# Side-chain replacements in a minibinder against a nitrogen fixation protein

The target is a nitrogen fixation protein from Pseudomonadota, or possibly one domain of it. Its binding site combines helical, strand and loop segments, with nonpolar side chains lying beside exposed backbone groups.

Target sequence: MTSDNPVLCPSAQPEWEGAQVIGVMTGTADKPEMAYLNAPQPVTEQLLELAGPVSPAEVFRFSAPCACTGCGHYAEAESKCRLAEKVVRFTPTVTEQLPVCAIRADCRWWLQEGRSACFRCPQVVTNNLKPTEDMRRAADYGVL

Starting minibinder, 80 residues: GFDFDRLLREMAREQERIFERFPGDFDARIAALVRMFKRNYRRVMREAGPTEANARNFMRLMSLIVLRYLRREQARLAAQ

This is the structural model for those sequences.
């Protein structure tokens, strides 16, 4: 039996290939919280419209295969996500209990930083990594 | 002040009516939920006031309704 599941980013963009919703942002600015889904939910345009007047990243937490060299946070030489390192080093914990997370076994942040990342993960506002992916595509194939 | 707990209960009840009105039609359900969110956002801005705090309180209610939707959808799929 193969165990070669893709390594997943817990802070992906909704437009990444393979993106799924893994949680809903249920907290306030003062007390960030995430409600974890029992299983990842596929991203659709209709689902994203539920965010209404706000960015989908303020309502949903997305997971997708790690873009690796296509992501500005990825340190190829070390096979590491620098964002995960910064989250653990520079942000406070926002939960005291290890949540039940549908992607934990394959999560880059879990594999790299362990529960220290998980205790901090809900506060991370997913940034648009589109410019990094576009730059990678352009460099690799001249895609315009 | 503005009673956000009552609004949440009202939105949850409307969500149930939306689901009953559009059985098996997920596009229609989502469109109806989005209309409900926009209507109630305008209501909060009008009745509670156009402040950042009130907008954030509404976003929390919206997120709770969205969570309820997603968990219900996942339970439905698991039952198939």
């Amino acid at each position: 039996m193969t165990s070669d599941n893709p390594v997943l980013c817990p802070s992906a963009q909704p437009e990444w290939e393979g993106a799924q919703v893994i949680g809903v942002m249920t907290g306030t600015a003062d007390k960030p919280e995430m409600a974890y889904l029992n299983a990842p939910q596929p991203v659709t345009e209709q689902l994203l419209e539920l965010a209404g007047p706000v960015s989908p990243a303020e309502v949903f937490r997305f997971s997708a295969p790690c873009a690796c060299t296509g992501c500005g946070h990825y340190a190829e030489a070390e096979s590491k996500c620098r964002l995960a390192e910064k989250v653990v080093r520079f942000t406070p914990t926002v939960t005291e209990q290890l949540p039940v997370c549908a992607i934990r076994a394959d999560c880059r942040w879990w594999l790299q930083e362990g529960r220290s990342a998980c205790f901090r993960c809900p506060q991370v506002v997913t940034n648009n990594l589109k410019p990094t992916e576009d730059m990678r595509r352009a460099a690799d194939y001249g895609v315009l | 002040g503005f009673d956000f707990d009552r609004l949440l209960r009202e939105m949850a009840r409307e969500q149930e009516r939306i689901f009953e009105r559009f059985p098996g039609d997920f596009d229609a359900r989502i469109a109806a939920l989005v209309r409900m969110f926009k209507r109630n956002y305008r209501r909060v801005m009008r009745e509670a006031g156009p402040t950042e705090a009130n907008a954030r309180n509404f976003m929390r209610l919206m997120s709770l309704i969205v969570l309820r939707y997603l968990r219900r959808e996942q339970a439905r799929l698991a039952a198939q």

Helix 2 of the starting binder gathers Ile30, Leu33, Val34 and Phe37 around target Leu50, while helix 3 runs across the target's strands and adjoining loops. Every structure and every effect on binding described here is computed rather than measured. Each mutant is made from the current lead, initially the starting design, and compared with it.

## p.Ala75Arg

The replacement p.Ala75Arg leaves predicted affinity about the same. Neither alanine nor the much longer arginine finds a lasting partner from this helix 3 position. Binder Arg71 loses its hydrogen bond to the backbone of target Tyr36, at no evident net cost. The starting design remains the current lead.

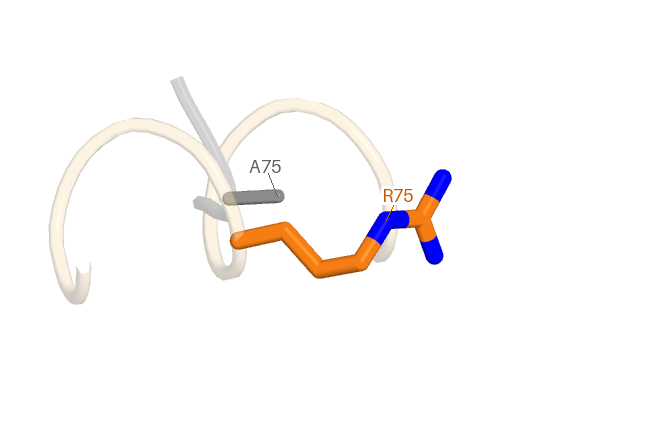
Close-up of p.Ala75Arg with the old binder laid onto the new pose, the old side chain gray and the new orange; target residues, blue in close-ups, are too distant to appear. Dashes in these pictures mark polar contacts in a single prediction; the text counts only contacts that most of the models share.

## p.Gln74Val

Also in helix 3, p.Gln74Val is predicted to destabilize the complex. Glutamine hydrogen-bonds to the backbone of target Ala39, which valine's short, nonpolar side chain cannot do. That loss is a plausible cause, but the mutant cannot be placed reliably on the target.

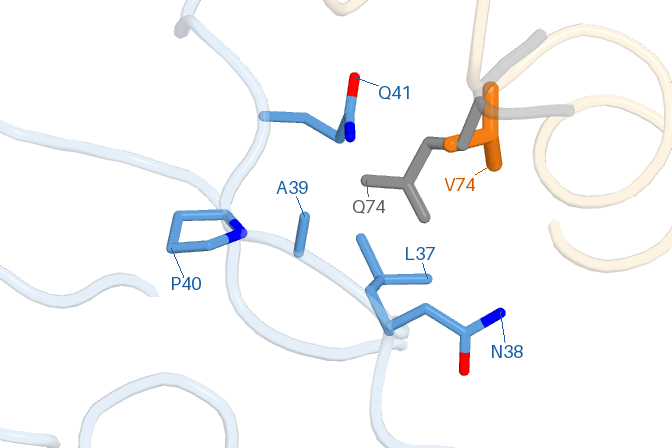
The site of p.Gln74Val beside the target loop from Leu37 to Gln41.

## p.Val34Glu

The p.Val34Glu mutant comes out behind in the prediction. Valine in helix 2 rests against target Glu49 and Leu50, so glutamate would bring a negative charge next to another acid and a hydrophobic side chain. This explanation is tentative, since the mutant's pose is uncertain.

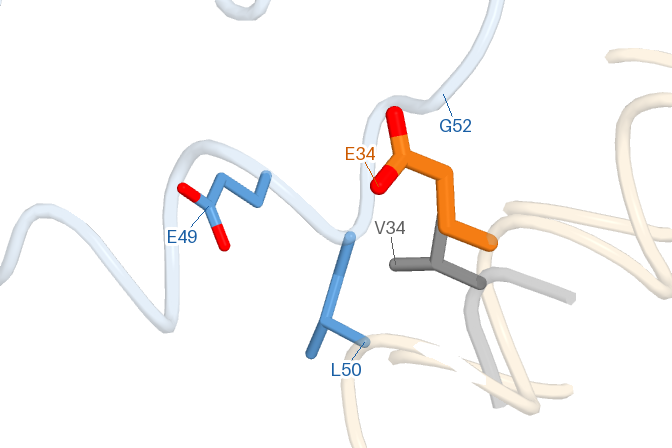
Target Glu49, Leu50 and Gly52 around p.Val34Glu.

## p.Met59Leu

With p.Met59Leu, affinity is expected to be enhanced. Methionine in helix 3 lies against target Val54, whereas leucine meets target Pro131 and Met135. Binder Ala55 also gains contact with target Thr132, although the hydrogen bond from binder Arg71 to target Tyr36 disappears. The branched, less flexible leucine may fit this neighbouring nonpolar surface better. This mutant becomes the current lead.

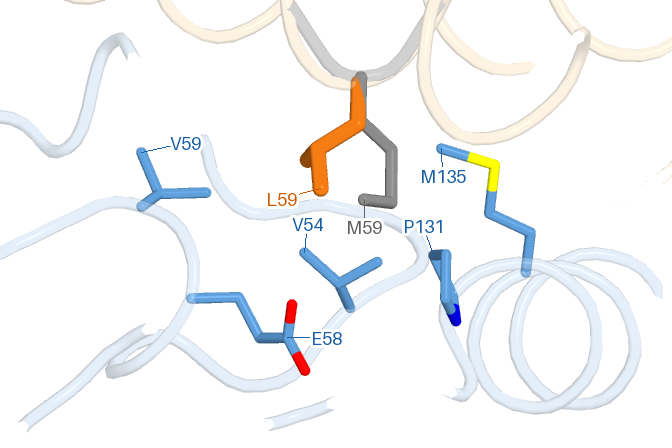
View of p.Met59Leu with target Val54, Pro131 and Met135, the old binder superposed on the new pose.

## p.Arg71Ala

Shortening a helix 3 side chain through p.Arg71Ala is expected to hurt greatly. Arginine only grazes target Ala35 and Tyr36 in the current lead, and alanine makes no persistent contact. Binder Leu59 also parts from target Met135. These modest changes do not account for so large an effect.

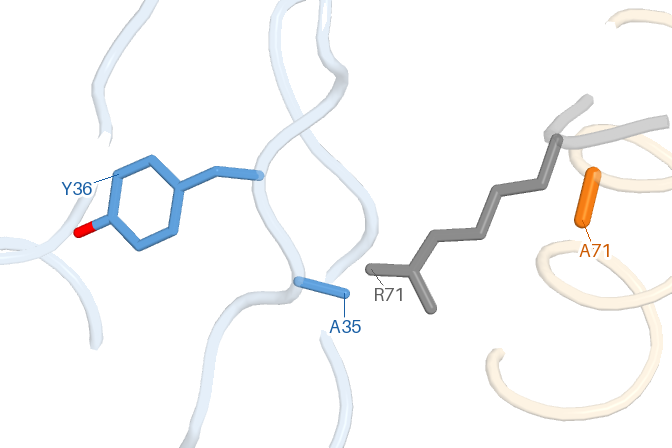
The replacement p.Arg71Ala near target Ala35 and Tyr36.

## p.Arg56Met

Reduced affinity is predicted for p.Arg56Met. Arginine in helix 3 brushes target Ala29 and Pro131, and methionine keeps only the light contact with Ala29. Binder Tyr41 and Phe58 leave target Met135, and binder Ala55 leaves target Thr132. The lost packing may outweigh a new salt bridge from binder Glu52 to target Lys130 and the return of binder Arg71's hydrogen bond.

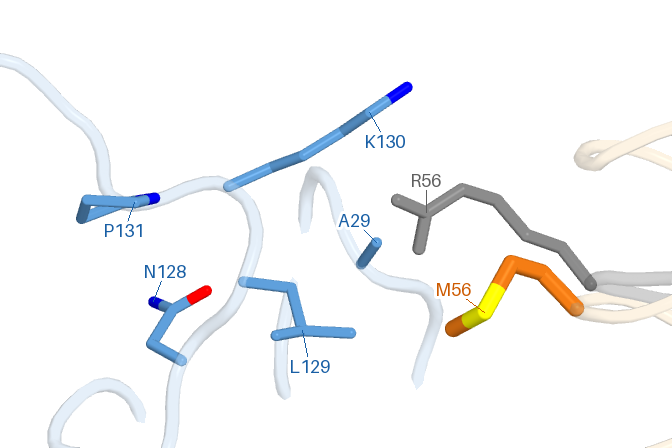
Target Ala29, Lys130 and Pro131 near p.Arg56Met.

## p.Leu67Pro

The replacement p.Leu67Pro is predicted to destabilize the complex. Proline retains leucine's contacts with target Val24 and Ala35, but it lacks the amide hydrogen a helix needs and may distort helix 3. The binder shifts, gaining contacts that include a salt bridge from its Arg56 to target Glu58, while losing others, notably that of its Ile30 with target Leu50.

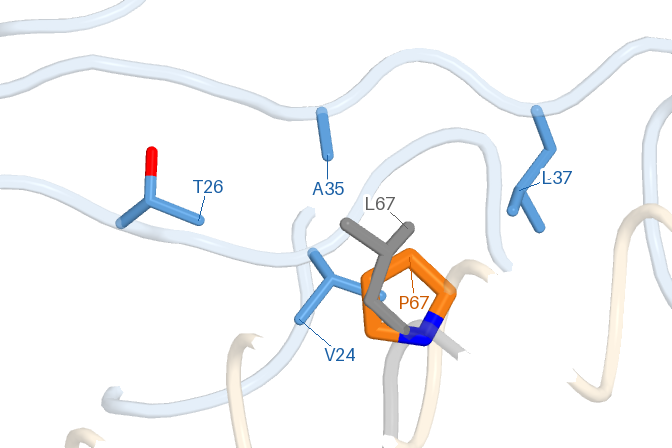
Close-up of p.Leu67Pro with target Val24, Thr26, Ala35 and Leu37.

## p.Met62Arg

The p.Met62Arg mutant comes out ahead in the prediction. Arginine in helix 3 keeps methionine's packing against target Ala51 and adds hydrogen bonds to the backbone of Leu50, Ala51 and Gly52. A target helix ends here, and its free carbonyls probably suit the guanidinium group. Elsewhere, binder Asp27, Val34 and Lys38 gain packing, while binder Tyr41, Ala55 and Phe58 lose contacts at target Thr132 or Met135. Arg62 joins Leu59 in the current lead.

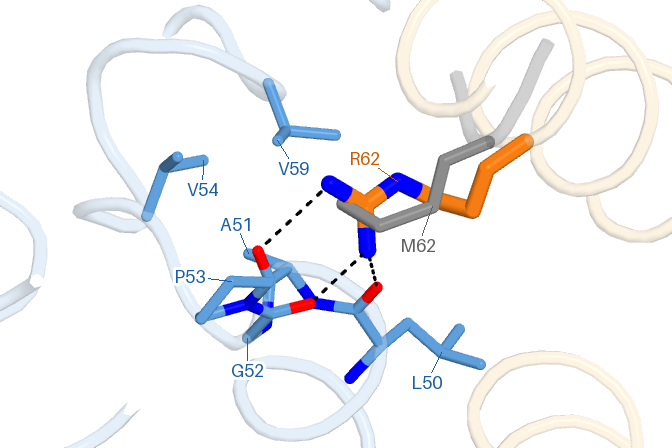
The replacement p.Met62Arg beside target Leu50, Ala51, Gly52 and their neighbours.

## p.Met45Val

In helix 2, p.Met45Val is expected to hurt. Neither side chain engages the target consistently, yet binder Arg62 loses its hydrogen bond to target Gly52. The effect may be indirect, since the β-branched valine is less suited to a helix than methionine.

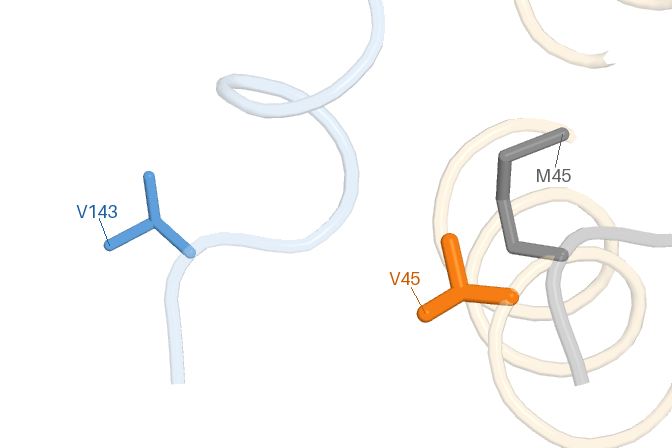
The site of p.Met45Val with target Val143.

## p.Phe26Tyr

The prediction puts p.Phe26Tyr about level with the current lead, and it is not retained. Phenylalanine in helix 2 skims target Gln41 and Leu47, while tyrosine has no regular partner. Binder Gln74 gains packing against target Asn38 and Gln41 without evident benefit.

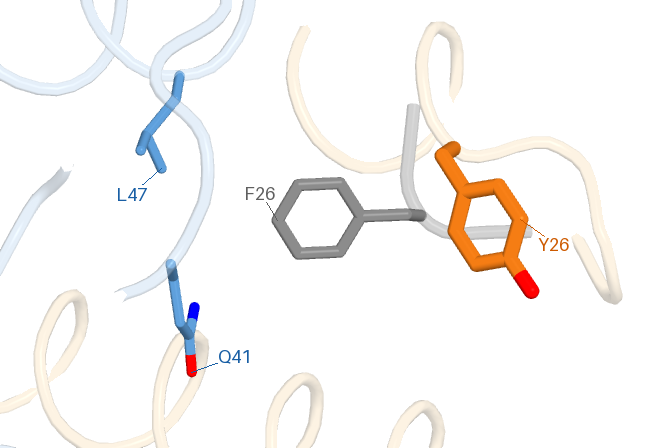
Target Gln41 and Leu47 near p.Phe26Tyr.

## p.Tyr41Met

Little change in affinity is expected from p.Tyr41Met. Tyrosine in helix 2 lies against target Tyr141 and Leu144; methionine keeps the former and trades the latter for Gly142. The aromatic ring therefore seems dispensable here, and the current lead stands.

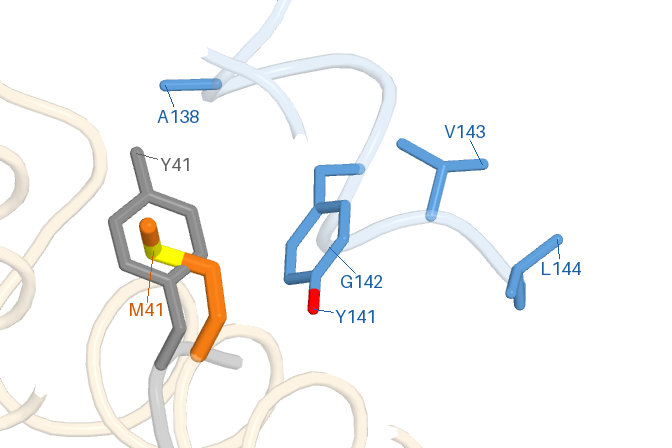
View of p.Tyr41Met with target Tyr141, Gly142 and Leu144.

## p.Arg71Phe

The replacement p.Arg71Phe is predicted to destabilize the complex severely. Phenylalanine exchanges arginine's light contacts with target Ala35 and Tyr36 for packing against Leu37, and binder Leu70 separates from target Gln41. Because small and large nonpolar residues both fare badly at position 71, arginine's charge or hydrogen-bonding capacity may matter more than its contacts suggest.

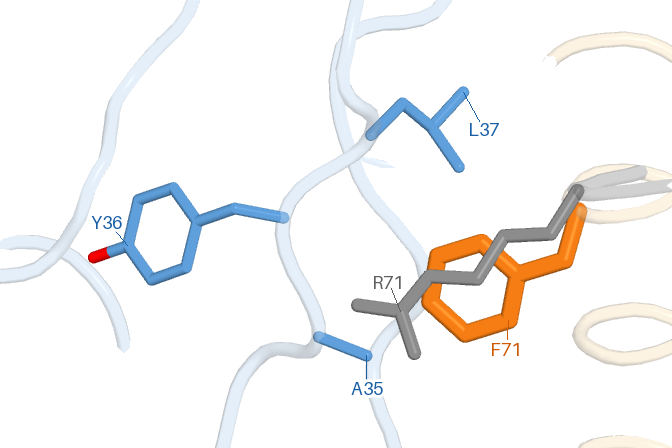
Target Ala35, Tyr36 and Leu37 around p.Arg71Phe.

## p.Leu33Ile

The p.Leu33Ile mutant falls behind in the prediction. Both isomers reach target Leu50 from helix 2, but binder Arg62 loses its hydrogen bonds to target Leu50 and Gly52. Branching nearer the backbone may disturb the local fit. New packing by binder Phe37 and Leu59, and a hydrogen bond from binder Ser63 to target Met25, apparently do not compensate.

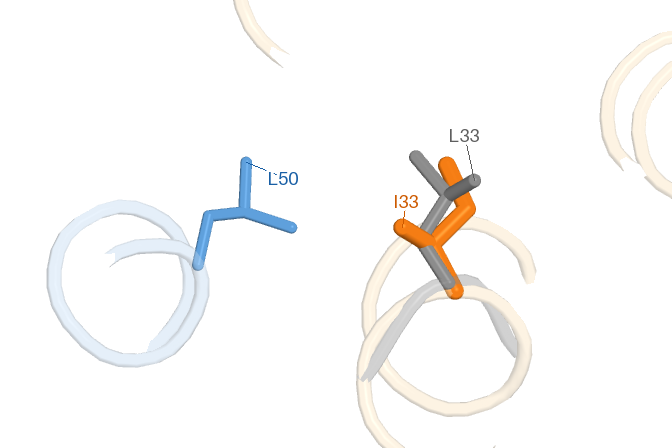
Close-up of p.Leu33Ile against target Leu50.

## p.Ser63Arg

In helix 3, p.Ser63Arg is expected to enhance affinity greatly. Serine makes only glancing contact with target Val24, Met25 and Val59 in the current lead. Arginine lies along Met25 and reaches target Glu58, forming a salt bridge with its side chain and a hydrogen bond to its backbone. A long aliphatic stem with a charged tip appears well matched to this mixed surface.

The binder repositions, bringing its Val66 against target Val59. Binder Asp27 and Lys38 lose packing, and Arg62 gives up its hydrogen bond to target Ala51. This mutant becomes the current lead.

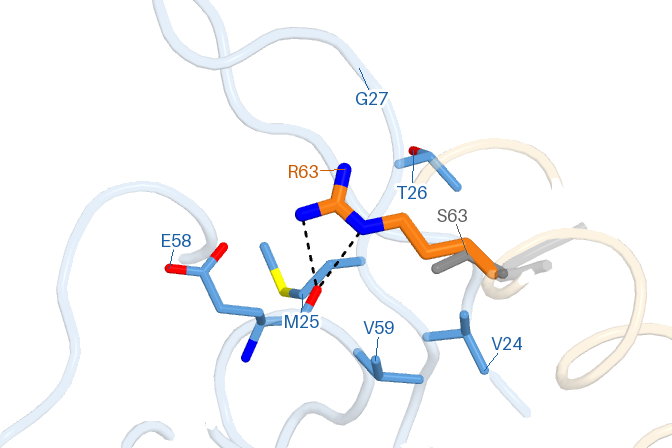
The replacement p.Ser63Arg among target Val24, Met25, Glu58 and Val59.

## p.Glu73His

The predicted effect of p.Glu73His is neutral. Either side chain at this helix 3 position only just reaches target Gln41. Binder Leu70 gains packing against that glutamine, while binder Gln74 loses contacts with target Leu37 and Asn38, changes that may offset each other. Glutamate stays.

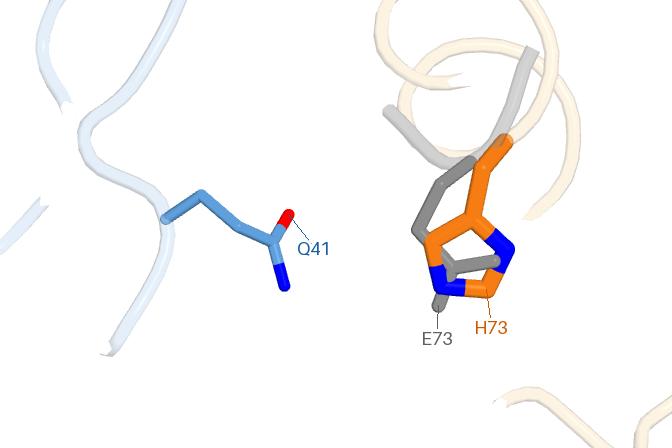
The site of p.Glu73His beside target Gln41.

## p.Asp27Glu

The replacement p.Asp27Glu is expected neither to help nor to hurt. It preserves the negative charge in helix 2, and the extra methylene leaves the contact with target Gln46 as marginal as before. The current lead is unchanged.

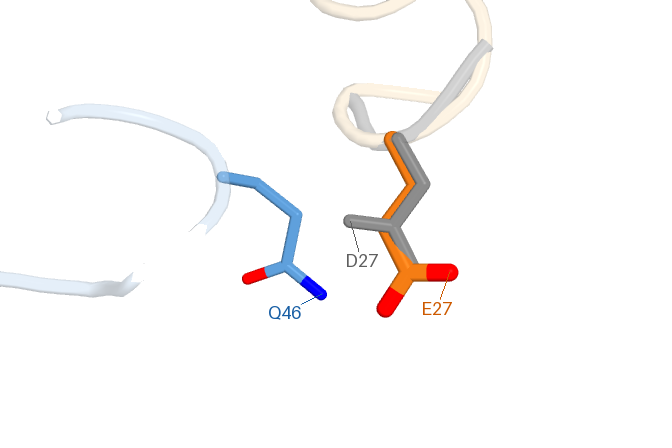
Target Gln46 near p.Asp27Glu.

## p.Glu73Pro

With p.Glu73Pro, the complex is predicted to be about as stable as before. The faint contact with target Gln41 vanishes, binder Gln74 loses its contacts with target Leu37, Asn38 and Ala39, and binder Tyr69 gains one with target Leu47. Proline may be easier to accommodate late in helix 3, though the contacts do not explain why these losses are tolerated. It is not carried forward.

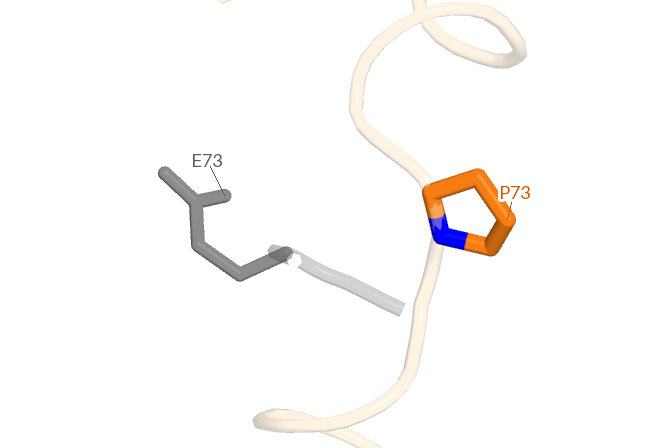
View of p.Glu73Pro with the old binder laid onto the new pose and no target residue near enough to draw.

## p.Leu70Thr

The p.Leu70Thr mutant comes out far behind in the prediction. Leucine in helix 3 nestles against target Leu37 and Phe60, whereas threonine touches Val24 and Leu37 and no longer reaches Phe60. The smaller, polar side chain probably covers this hydrophobic patch poorly. Binder Val34 also leaves target Leu50, and new contacts by binder Asp27, Arg62 and Tyr69 seem insufficient to compensate.

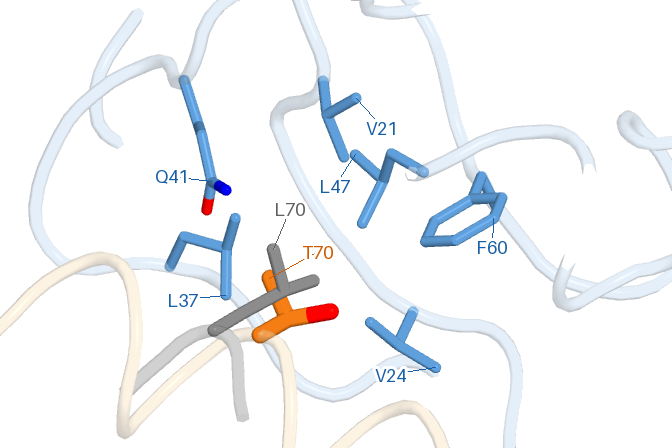
Close-up of p.Leu70Thr among target Val24, Leu37, Leu47 and Phe60.

## The final design

The best design overall carries p.Met59Leu/p.Met62Arg/p.Ser63Arg. It comes out far ahead of the starting design in the prediction, and its interface is modelled with confidence.

Final sequence: GFDFDRLLREMAREQERIFERFPGDFDARIAALVRMFKRNYRRVMREAGPTEANARNFLRLRRLIVLRYLRREQARLAAQ

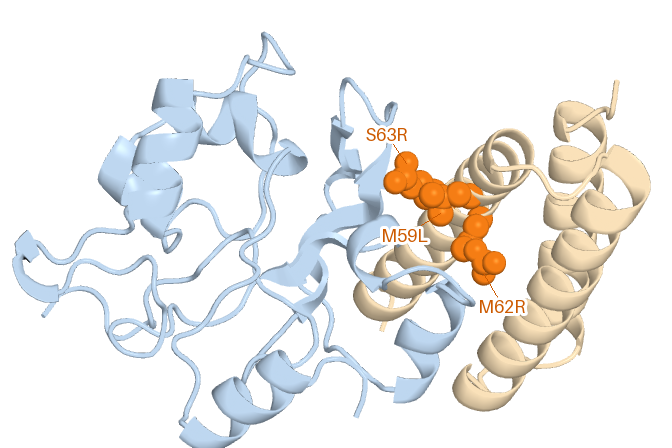
The whole final complex, with the target pale blue, the binder pale orange and the side chains of p.Met59Leu/p.Met62Arg/p.Ser63Arg as orange spheres.

## What this target wants from a binder

The predictions favor a hydrophobic centre. Binder Ile30, Leu33, Val34, Phe37 and Val66 enclose target Leu50, while binder Val66, Leu67 and Leu70 cover target Val24, Ala35, Leu37, Val59 and Phe60. Leucine is preferred to methionine at binder position 59, although it is not a main contact in the final complex.

Around this centre, they favor long hydrogen-bond donors on the binder: Arg62 for the backbone of target Leu50, Arg63 for target Glu58, and Gln74 for the loop backbone at target Asn38 and Ala39. Binder Arg71, Arg56 and Met45 are worth keeping despite little direct contact, whereas positions 26, 27, 41, 73 and 75 tolerate the replacements tried.

The predictions weigh most heavily against threonine at binder position 70 and nonpolar residues at 71. They also disfavor an acid at 34, proline at 67, and the β-branched residues tried at 33, 45 and 74.